A nanobody against a cytochrome c domain-containing protein

The surface covered by this nanobody was a patch of helices and adjoining loops on a cytochrome c domain-containing protein from a Gammaproteobacteria bacterium. It offered a tryptophan and several aliphatic side chains for packing, exposed backbone for hydrogen bonds, and an arginine with a glutamate nearby.

Target sequence: MDGIFTAQQAARGAPLFTDLCQRCHSIQEFTGRTFDAIWAGVPAAALYVRIANTMPLDQPGSLSVSQVSNLMAHILNENGNPSGDLPLEGDLEFLMTITLARPNE

Starting nanobody (VHH): QVQLVQSGGGLVQAGGSLRLSCAASVRNFSIIFMGWYRQAPGKQRELVADISRRGVTIYADSGKGRFTISRDNAKNTVYLQMNRLKPEDTAVYYCHAYAVYGEVSDAWGQGTQVTVSS

Here is the predicted structure of the unmutated complex.
């Protein structure tokens, strides 16, 4: 997967992710080795929609497009995906063309 | 389109057990998660348990340690085993599938009532 988020987006997503982890016990699908077990080989659109629809746990669907994009960028960055010059946006048609890969593939 | 057919549920005394079943109309490889949500009167629908294509399980705190989600790929079916049931578990339980088939989609079962009496 080539860079589909910027380093700035990942940096903005980090504090949002930390806050949500403190309030959400079902976030394990986005962290650690379970991330690869779930998401490898899946279109990026599915990860985006999953974040948008399930976070935060106490008010799912309340995040703006920018917040979802920054969270996804953080999640991808923490799971070994490189950043680049193209910002991550809520363009689901584009994100359907991107297949999430395991780190080191 | 994914169609989900639920079975199981009903009335049980506190401390008892129930097993919910949900059969999917499509092959499992198009389904990222299947799982169970529940909704008690006056409350928001909440996750109970999910299971991924590769068997990764996710449990909400409310049922952790008492509920077990499993899948039978040959039958395209997931099960929720609920043990040591409490009156607080009383709710309508909905099977859910999160899938990619040309587009990202959610599918919901018809719902089944679980009632736990003291």
């Amino acid at each position: 997967m080539d860079g589909i988020f910027t380093a700035q987006q990942a940096a903005r997503g980090a504090p949002l992710f930390t806050d949500l982890c403190q309030r959400c016990h079902s976030i394990q699908e986005f962290t650690g080795r379970t991330f690869d077990a779930i998401w490898a080989g899946v279109p990026a659109a599915a990860l985006y929609v999953r974040i948008a629809n399930t976070m935060p746990l106490d008010q799912p669907g309340s995040l703006s497009v920018s917040q979802v994009s920054n969270l996804m960028a953080h999640i991808l960055n923490e799971n070994g995906n490189p950043s680049g010059d193209l910002p991550l946006e809520g363009d689901l048609e584009f994100l359907m063309t991107i297949t999430l890969a395991r780190p080191n593939e | 389109q994914v169609q989900l057919v639920q079975s199981g549920g009903g009335l049980v005394q506190a401390g008892g057990s129930l097993r919910l079943s949900c059969a999917a109309s499509v092959r499992n490889f198009s389904i990222i998660f299947m799982g169970w949500y529940r909704q008690a009167p006056g409350k928001q629908r909440e996750l109970v348990a999910d299971i991924s294509r590769r068997g990764v399980t996710i449990y909400a705190d409310s049922g952790k340690g008492r509920f077990t989600i499993s899948r039978d790929n040959a039958k395209n079916t997931v099960y929720l085993q609920m043990n040591r049931l409490k009156p607080e578990d009383t709710a309508v339980y909905y099977c859910h599938a999160y899938a990619v088939y040309g587009e990202v989609s959610d599918a919901w079962g018809q719902g089944t009532q679980v009632t736990v009496s003291s």

Residues are numbered sequentially along each chain, not by an antibody scheme. Every structure and binding outcome here was computed, not measured. Each step made swaps in the baseline, the best design up to that point.

Step 1. D50E with E103D scored as a predicted gain. Binder Glu50, in CDR2, kept the salt bridge that aspartate had made with target Arg50, though it also came near the like charge of target Glu29. CDR3 position 103 only grazed target Met96 in either form. The longer acid may have reached the arginine more comfortably, but neither swap was tested alone. Both entered the baseline.

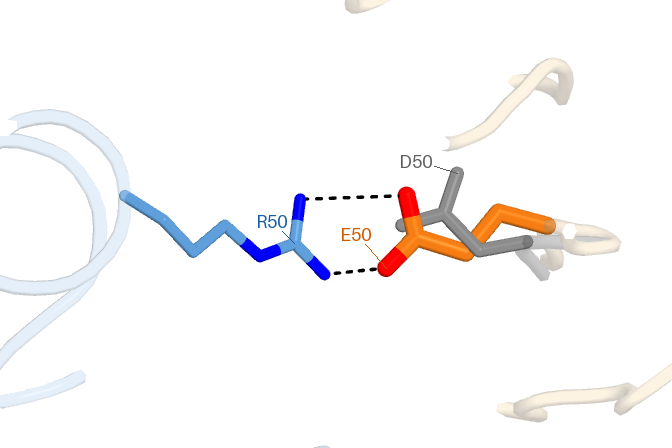
D50E beside target Arg50, with the old side chain in gray, the new one in orange and the target in blue. Throughout, dashed lines are the polar contacts of just the one model drawn; only those that persist from model to model count as bonds in the text.

Step 2. I58V with Y98W was predicted to leave the binder far less able to bind. Binder Ile58 had rested on target Ser26 and Glu29, while Tyr98 in CDR3 lay against target Val49 and Arg50 and hydrogen-bonded to the backbone of Ala46 and Arg50. The variant could not be placed reliably, so crowding by the larger indole remained a guess.

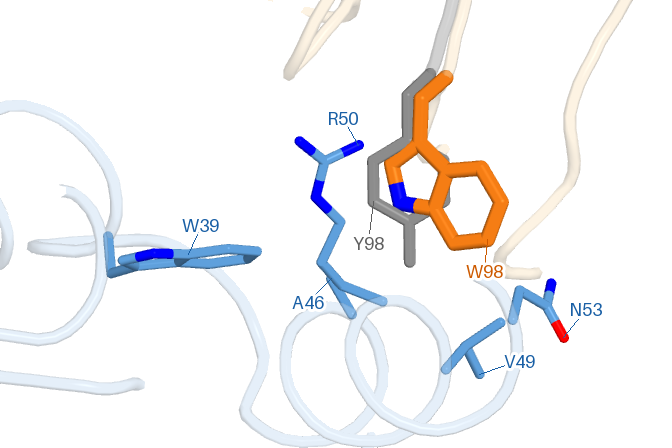
Y98W among target Trp39, Ala46, Val49, Arg50 and Asn53.

Step 3. For Y98N with D103G, the computed verdict was a severely impaired binder. No dependable binding arrangement emerged. Since binder Asp103 had merely brushed target Met96, the likelier cost was removing the aromatic ring from target Val49 and Arg50, although glycine could also have loosened CDR3.

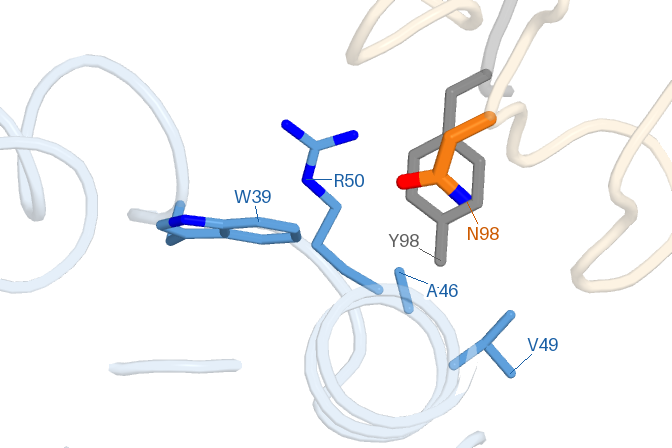
Y98N with target Trp39, Ala46, Val49 and Arg50.

Step 4. The model's output for R53H with V56I was greatly impaired binding. In CDR2, Arg53 had hydrogen-bonded to the backbone of target Ile38 and Ala40, and Val56 had fitted against target Thr34 and Ile38. Histidine lacks arginine's reach and isoleucine needs more room than valine. Either might explain why the variant found no credible fit.

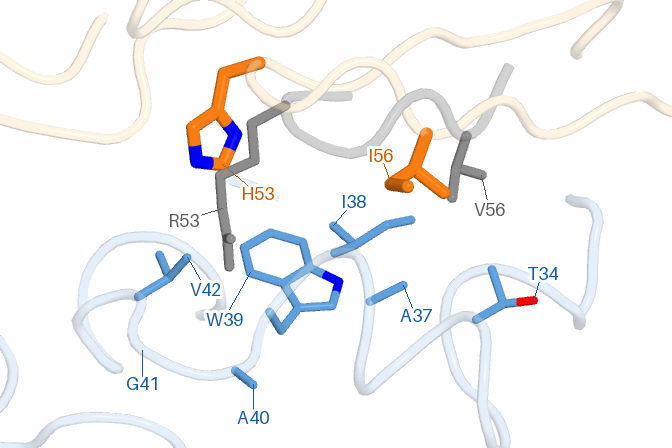
V56I and R53H near target Thr34, Ala37, Ile38 and Ala40.

Step 5. E50D with I58F, scored against the target, gave a large loss in predicted affinity. The nanobody sat differently: its Asp50 hydrogen-bonded to the target's Ser64 to Ser66 stretch instead of pairing with Arg50, and its Phe58 lay on target Ser62, Leu63 and Ser64. Aspartate had been compatible with the original site in the starting design, which cast more suspicion on the bulky phenylalanine.

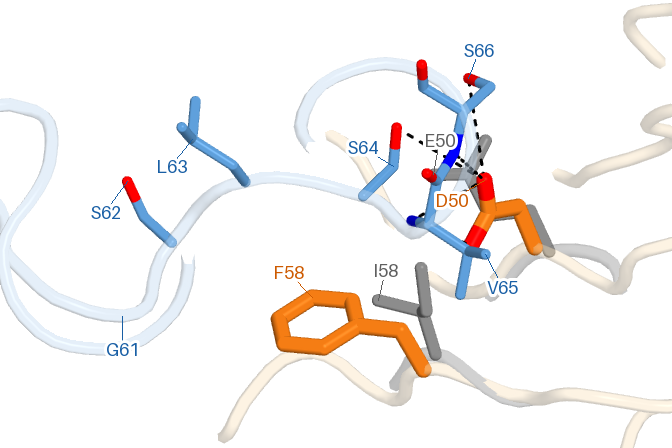
I58F and E50D beside target Gly61 to Ser66, with the old binder laid onto the new pose.

Step 6. Predicted affinity following V100L and G102I turned out lower. Binder Leu100 retained valine's contact with target Pro43 and extended to Met96, which binder position 102 only skimmed before and after. The contacts did not explain the loss; replacing glycine may have strained CDR3.

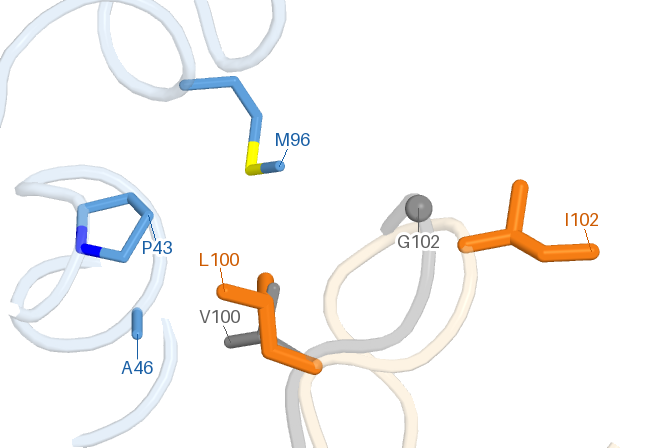
V100L and G102I with target Pro43, Ala46 and Met96.

Step 7. I32F with F33E scored as a large predicted loss. In CDR1, Ile32 had lain against target Trp39 and Val42, and Phe33 against target Ile38 and Arg50. The variant's placement was uncertain. Enlarging one hydrophobic side chain while turning its neighbor into an acid plausibly spoiled the match to this largely nonpolar patch.

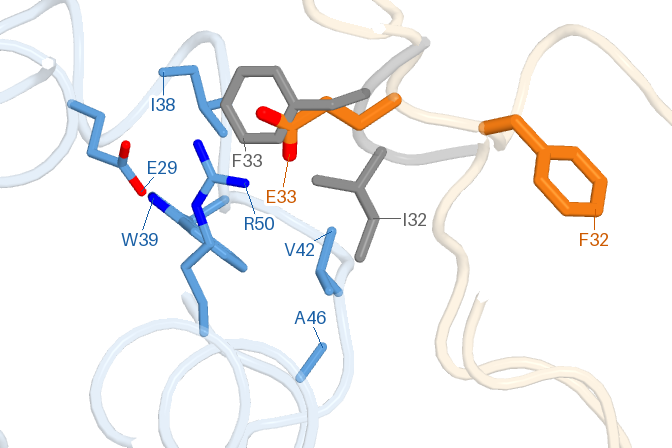
F33E and I32F laid onto the earlier design's pose, near target Glu29, Ile38, Trp39, Val42 and Arg50.

Step 8. The I58Y and G102E variant was expected to be much less able to bind. No trustworthy complex formed in the model. As in step 5, an aromatic ring had replaced binder Ile58, suggesting limited room beside target Ser26 and Glu29, though the new acid in CDR3 may have contributed.

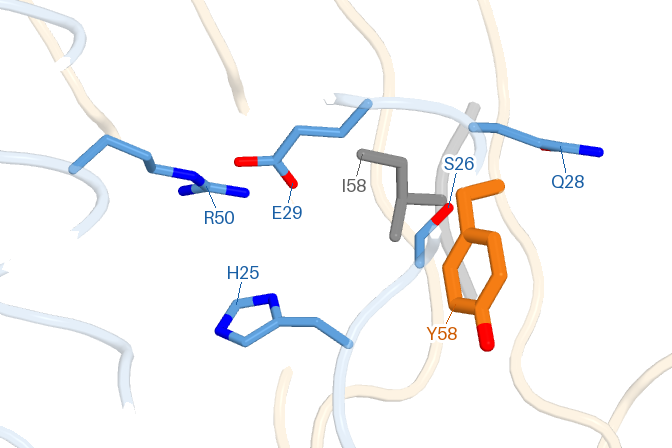
I58Y near target His25, Ser26, Gln28, Glu29 and Arg50.

Step 9. For S52A with Y98F, the computed verdict was an improved binder. Binder Ala52 settled against target Ile38, which serine had scarcely reached. Binder Phe98 gave up tyrosine's hydrogen bonds but packed against target Trp39 and Ala46 as well as Val49 and Arg50. Binder Phe33 gained target Trp39, binder Arg53 gained target Ile38 and Val42, and binder Glu50 was no longer close to target Glu29. Shedding the hydroxyls apparently allowed a closer nonpolar fit, and both swaps were carried forward.

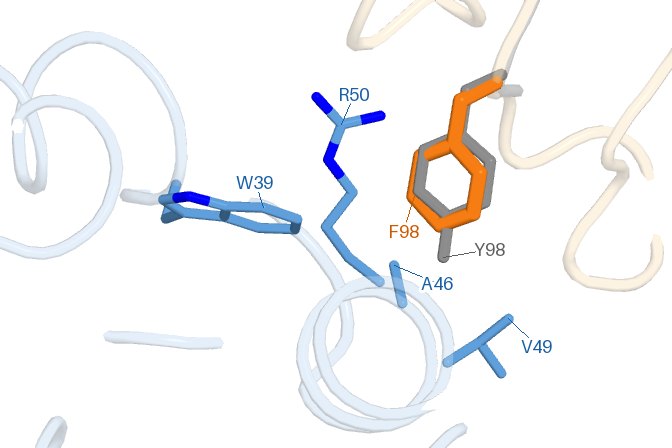
Y98F among target Trp39, Ala46, Val49 and Arg50.

Step 10. For F33L with I58F, the model returned greatly impaired binding. Binder Phe33 had spanned target Glu29, Ile38, Trp39 and Arg50, and binder Ile58 had touched target Ser26. Without a reliable structure for the variant, the cost of losing one ring could not be separated from that of adding the other.

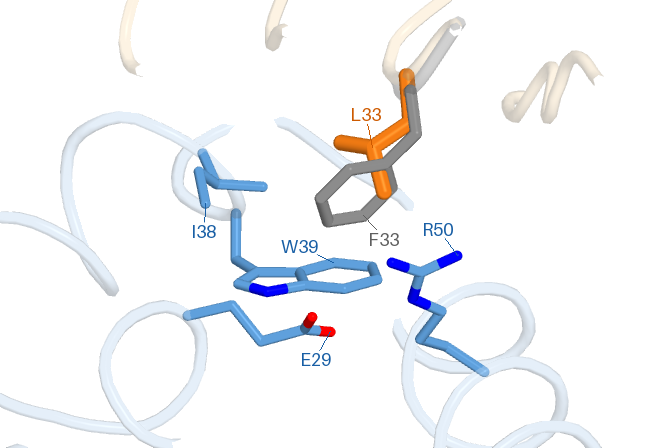
F33L laid onto the earlier design's pose, with target Glu29, Ile38, Trp39 and Arg50.

Step 11. Y101G with D106E, scored against the target, gave a gain in predicted affinity. Binder Tyr101 had held no steady contact, and glycine only grazed target Met96. Binder Glu106 hydrogen-bonded to target Asn53, as aspartate had, while binder Ile32 and Phe98 lost their packing against target Trp39. These contacts left the gain unexplained, though CDR3 may have adopted an easier conformation. Both swaps joined the baseline.

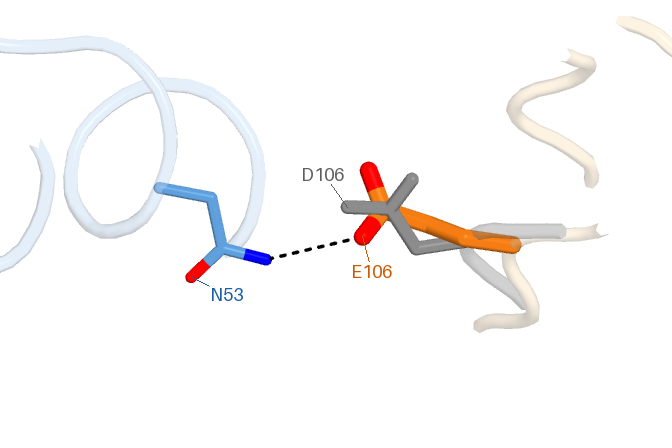
D106E beside target Asn53.

Step 12. Modeled affinity after E50D and V56N came out lower. Binder Asp50 still paired with target Arg50, but Asn56 barely reached target Thr34, where valine had covered both Thr34 and Ile38. Binder Ile32 and Arg53 also lost target Val42. A polar amide seemed a poor substitute for valine, although the shorter acid may have shared the cost.

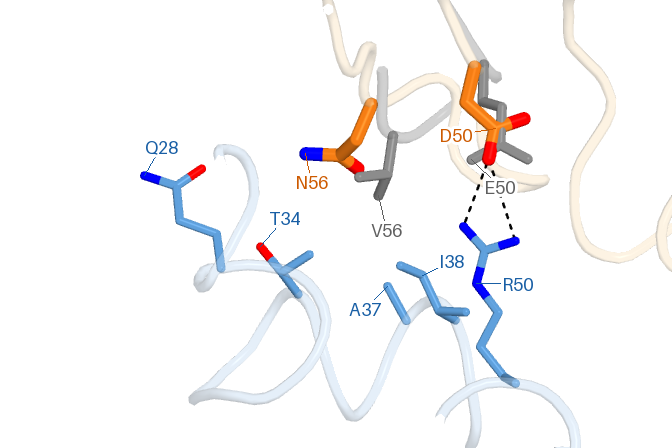
V56N and E50D with target Thr34, Ile38 and Arg50.

Step 13. F33L with V100I scored as a large predicted loss. Binder Leu33 kept target Ile38 and Arg50 but lost Glu29 and Trp39. Binder Ile100 added target Met96 to Pro43, and binder Phe98 regained target Trp39. In CDR2, however, Arg53 and Arg54 lost their packing and Glu50 again approached target Glu29, suggesting that the ring at 33 had helped seat the neighboring loop.

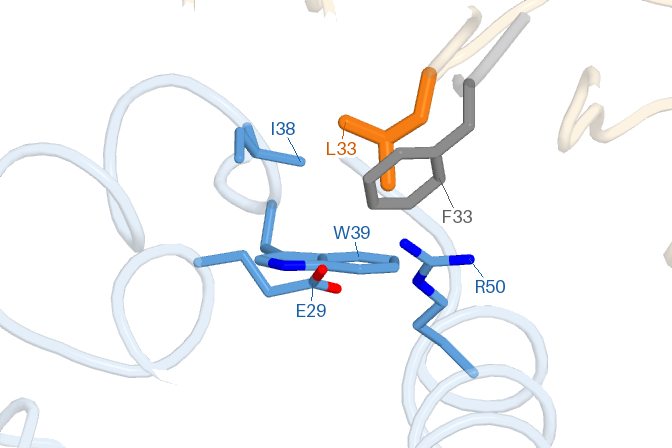
F33L among target Glu29, Ile38, Trp39 and Arg50.

Step 14. F33Y with F98I was predicted to leave the nanobody less able to bind. Binder Tyr33 preserved the ring's contacts and added a hydrogen bond to target Glu29, whereas binder Ile98 held target Arg50 but lost Ala46 and Val49. Binder Ile58 also left target Ser26. New packing, by binder Ile32 on target Trp39 and binder Tyr37 on target Thr54 and Pro60, did not compensate. The reduced coverage at 98 seemed the likelier cause.

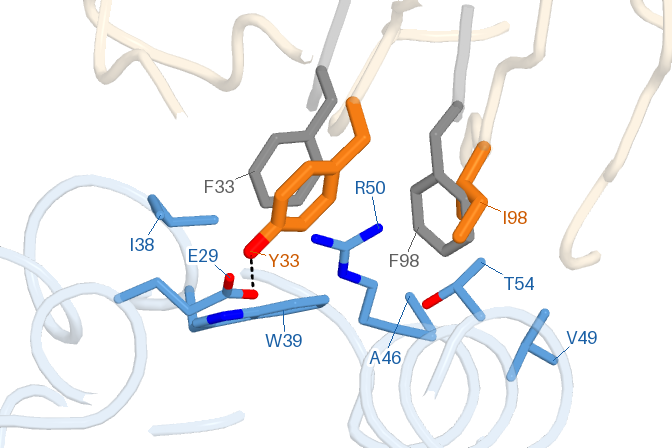
F33Y and F98I with target Glu29, Ile38, Trp39, Ala46, Val49 and Arg50.

Step 15. For F98L with V104I, the computed verdict was an impaired binder. Binder Leu98 likewise retained only target Arg50. Binder Ile104 kept target Ala45, Ala46 and Val49 and added Met96, while binder Ile32, Leu47 and Asp61 picked up target Trp39, Leu57 and His25, respectively. Scattered additions apparently could not replace the ring's fit against the helix.

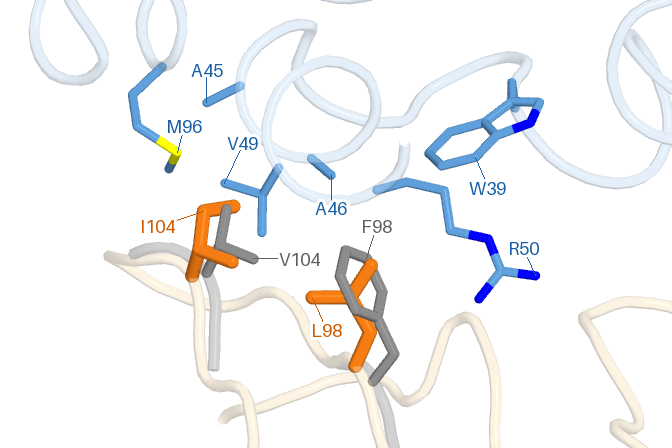
V104I and F98L with target Ala45, Ala46, Val49, Arg50 and Met96.

Step 16. The model's output for G102Y with D103F was essentially unaltered binding. Both binder positions only brushed target Met96, before and after, so the new rings probably remained largely in solvent. The baseline was kept.

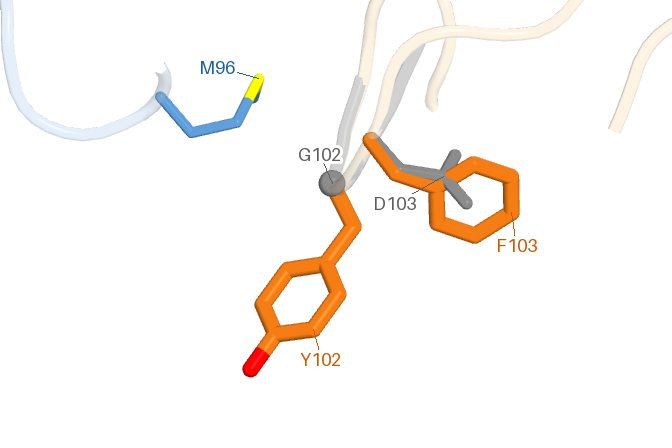
G102Y and D103F near target Met96.

Step 17. R54A with F98L, scored against the target, gave a loss in predicted affinity. Binder Arg54 had rested on target Ala37 and hydrogen-bonded to its backbone. Alanine all but gave up that contact, while removing a like charge near target Arg102. Binder Leu98 kept target Val49 and Arg50 but lost Ala46. Either swap could have been responsible, despite new packing by binder Ile32 on target Trp39 and binder Glu106 on target Asn53.

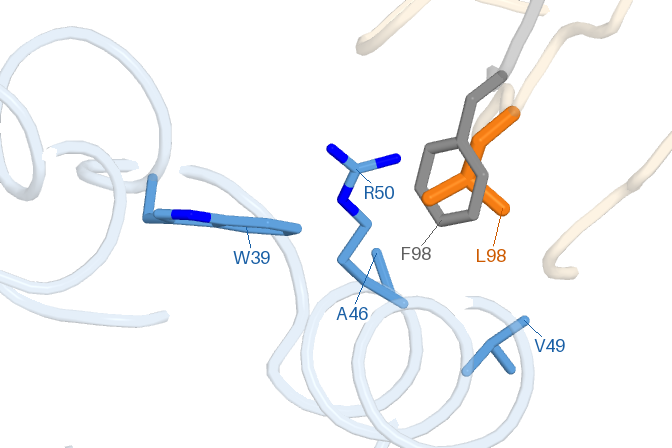
F98L among target Trp39, Ala46, Val49 and Arg50.

Step 18. Predicted affinity following F33L and Y59G turned out lower. Binder position 59 made no steady contact in either form, while Leu33 again lost target Glu29 and Trp39. Binder Ile58 gained target Ile38 and binder Phe98 gained target Trp39, but the CDR2 arginines lost their packing as in step 13. That repetition pointed to the missing ring.

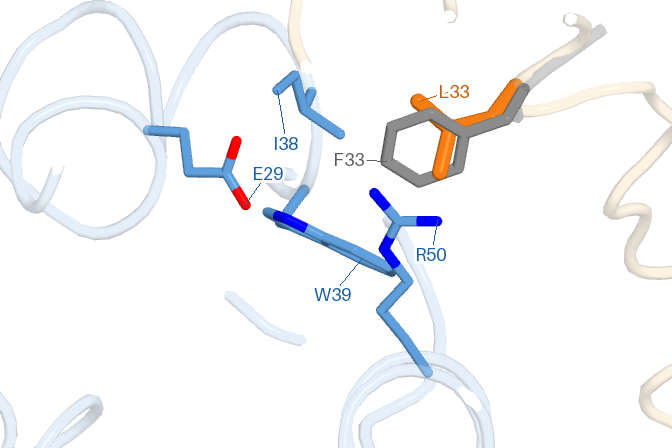
F33L beside target Glu29, Ile38, Trp39 and Arg50.

Step 19. A52I with Y59F scored as a large predicted loss. Binder Ile52 reached target Ala37 as well as Ile38, and binder Phe59 just grazed target His25. Yet binder Arg53 lost its packing on target Ile38 and Val42, binder Ile32 also left Val42, and binder Glu50 neared target Glu29. The branched side chain at 52 may have wedged the surfaces apart.

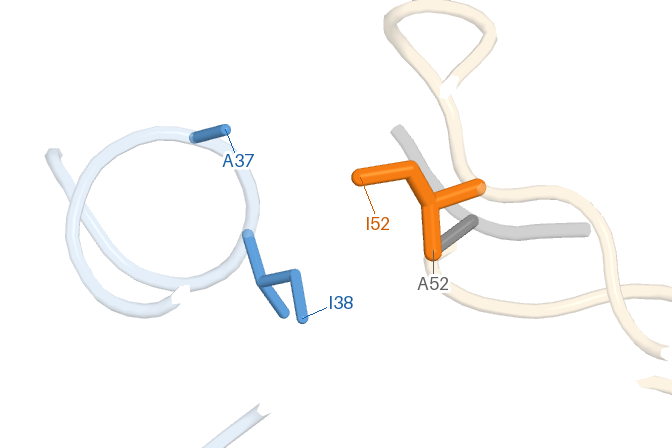
A52I beside target Ala37 and Ile38.

The best design was the baseline set in step 11, carrying D50E, S52A, Y98F, Y101G, E103D and D106E. It was predicted to bind far better than the starting nanobody, and its interface was modeled with confidence.

Final sequence: QVQLVQSGGGLVQAGGSLRLSCAASVRNFSIIFMGWYRQAPGKQRELVAEIARRGVTIYADSGKGRFTISRDNAKNTVYLQMNRLKPEDTAVYYCHAFAVGGDVSEAWGQGTQVTVSS

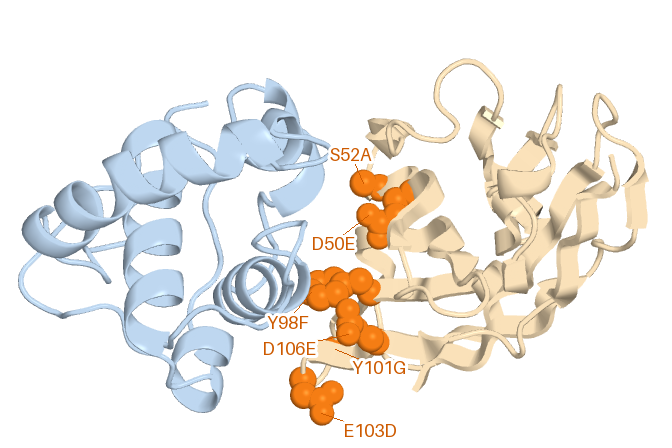
The whole final complex, with the target in pale blue, the binder in pale orange and side chains that differ from the start as orange spheres.

Against this target, the predictions favor a binder built around aromatic rings: Phe33 across target Glu29, Ile38, Trp39 and Arg50, and Phe98 along target Ala46, Val49 and Arg50. An acid at binder position 50, probably best as glutamate, pairs with that same arginine. Around target Ile38 they favor compact nonpolar side chains, binder Ala52 and Val56, with binder Arg53 and Arg54 reaching the target backbone. Aliphatic binder residues at 32, 58, 100 and 104 and framework Leu47 complete the packing, and binder Glu106 hydrogen-bonds to target Asn53.

The predictions disfavor leucine or glutamate at binder position 33, nonaromatic residues or tryptophan at 98, bulk at 52, a polar residue at 56, aromatic rings at 58, and shortening either CDR2 arginine. Extra contact with target Met96 brought no evident benefit. Because all swaps came in pairs, these preferences are inferences, best supported where they recurred, at binder positions 33, 58 and 98.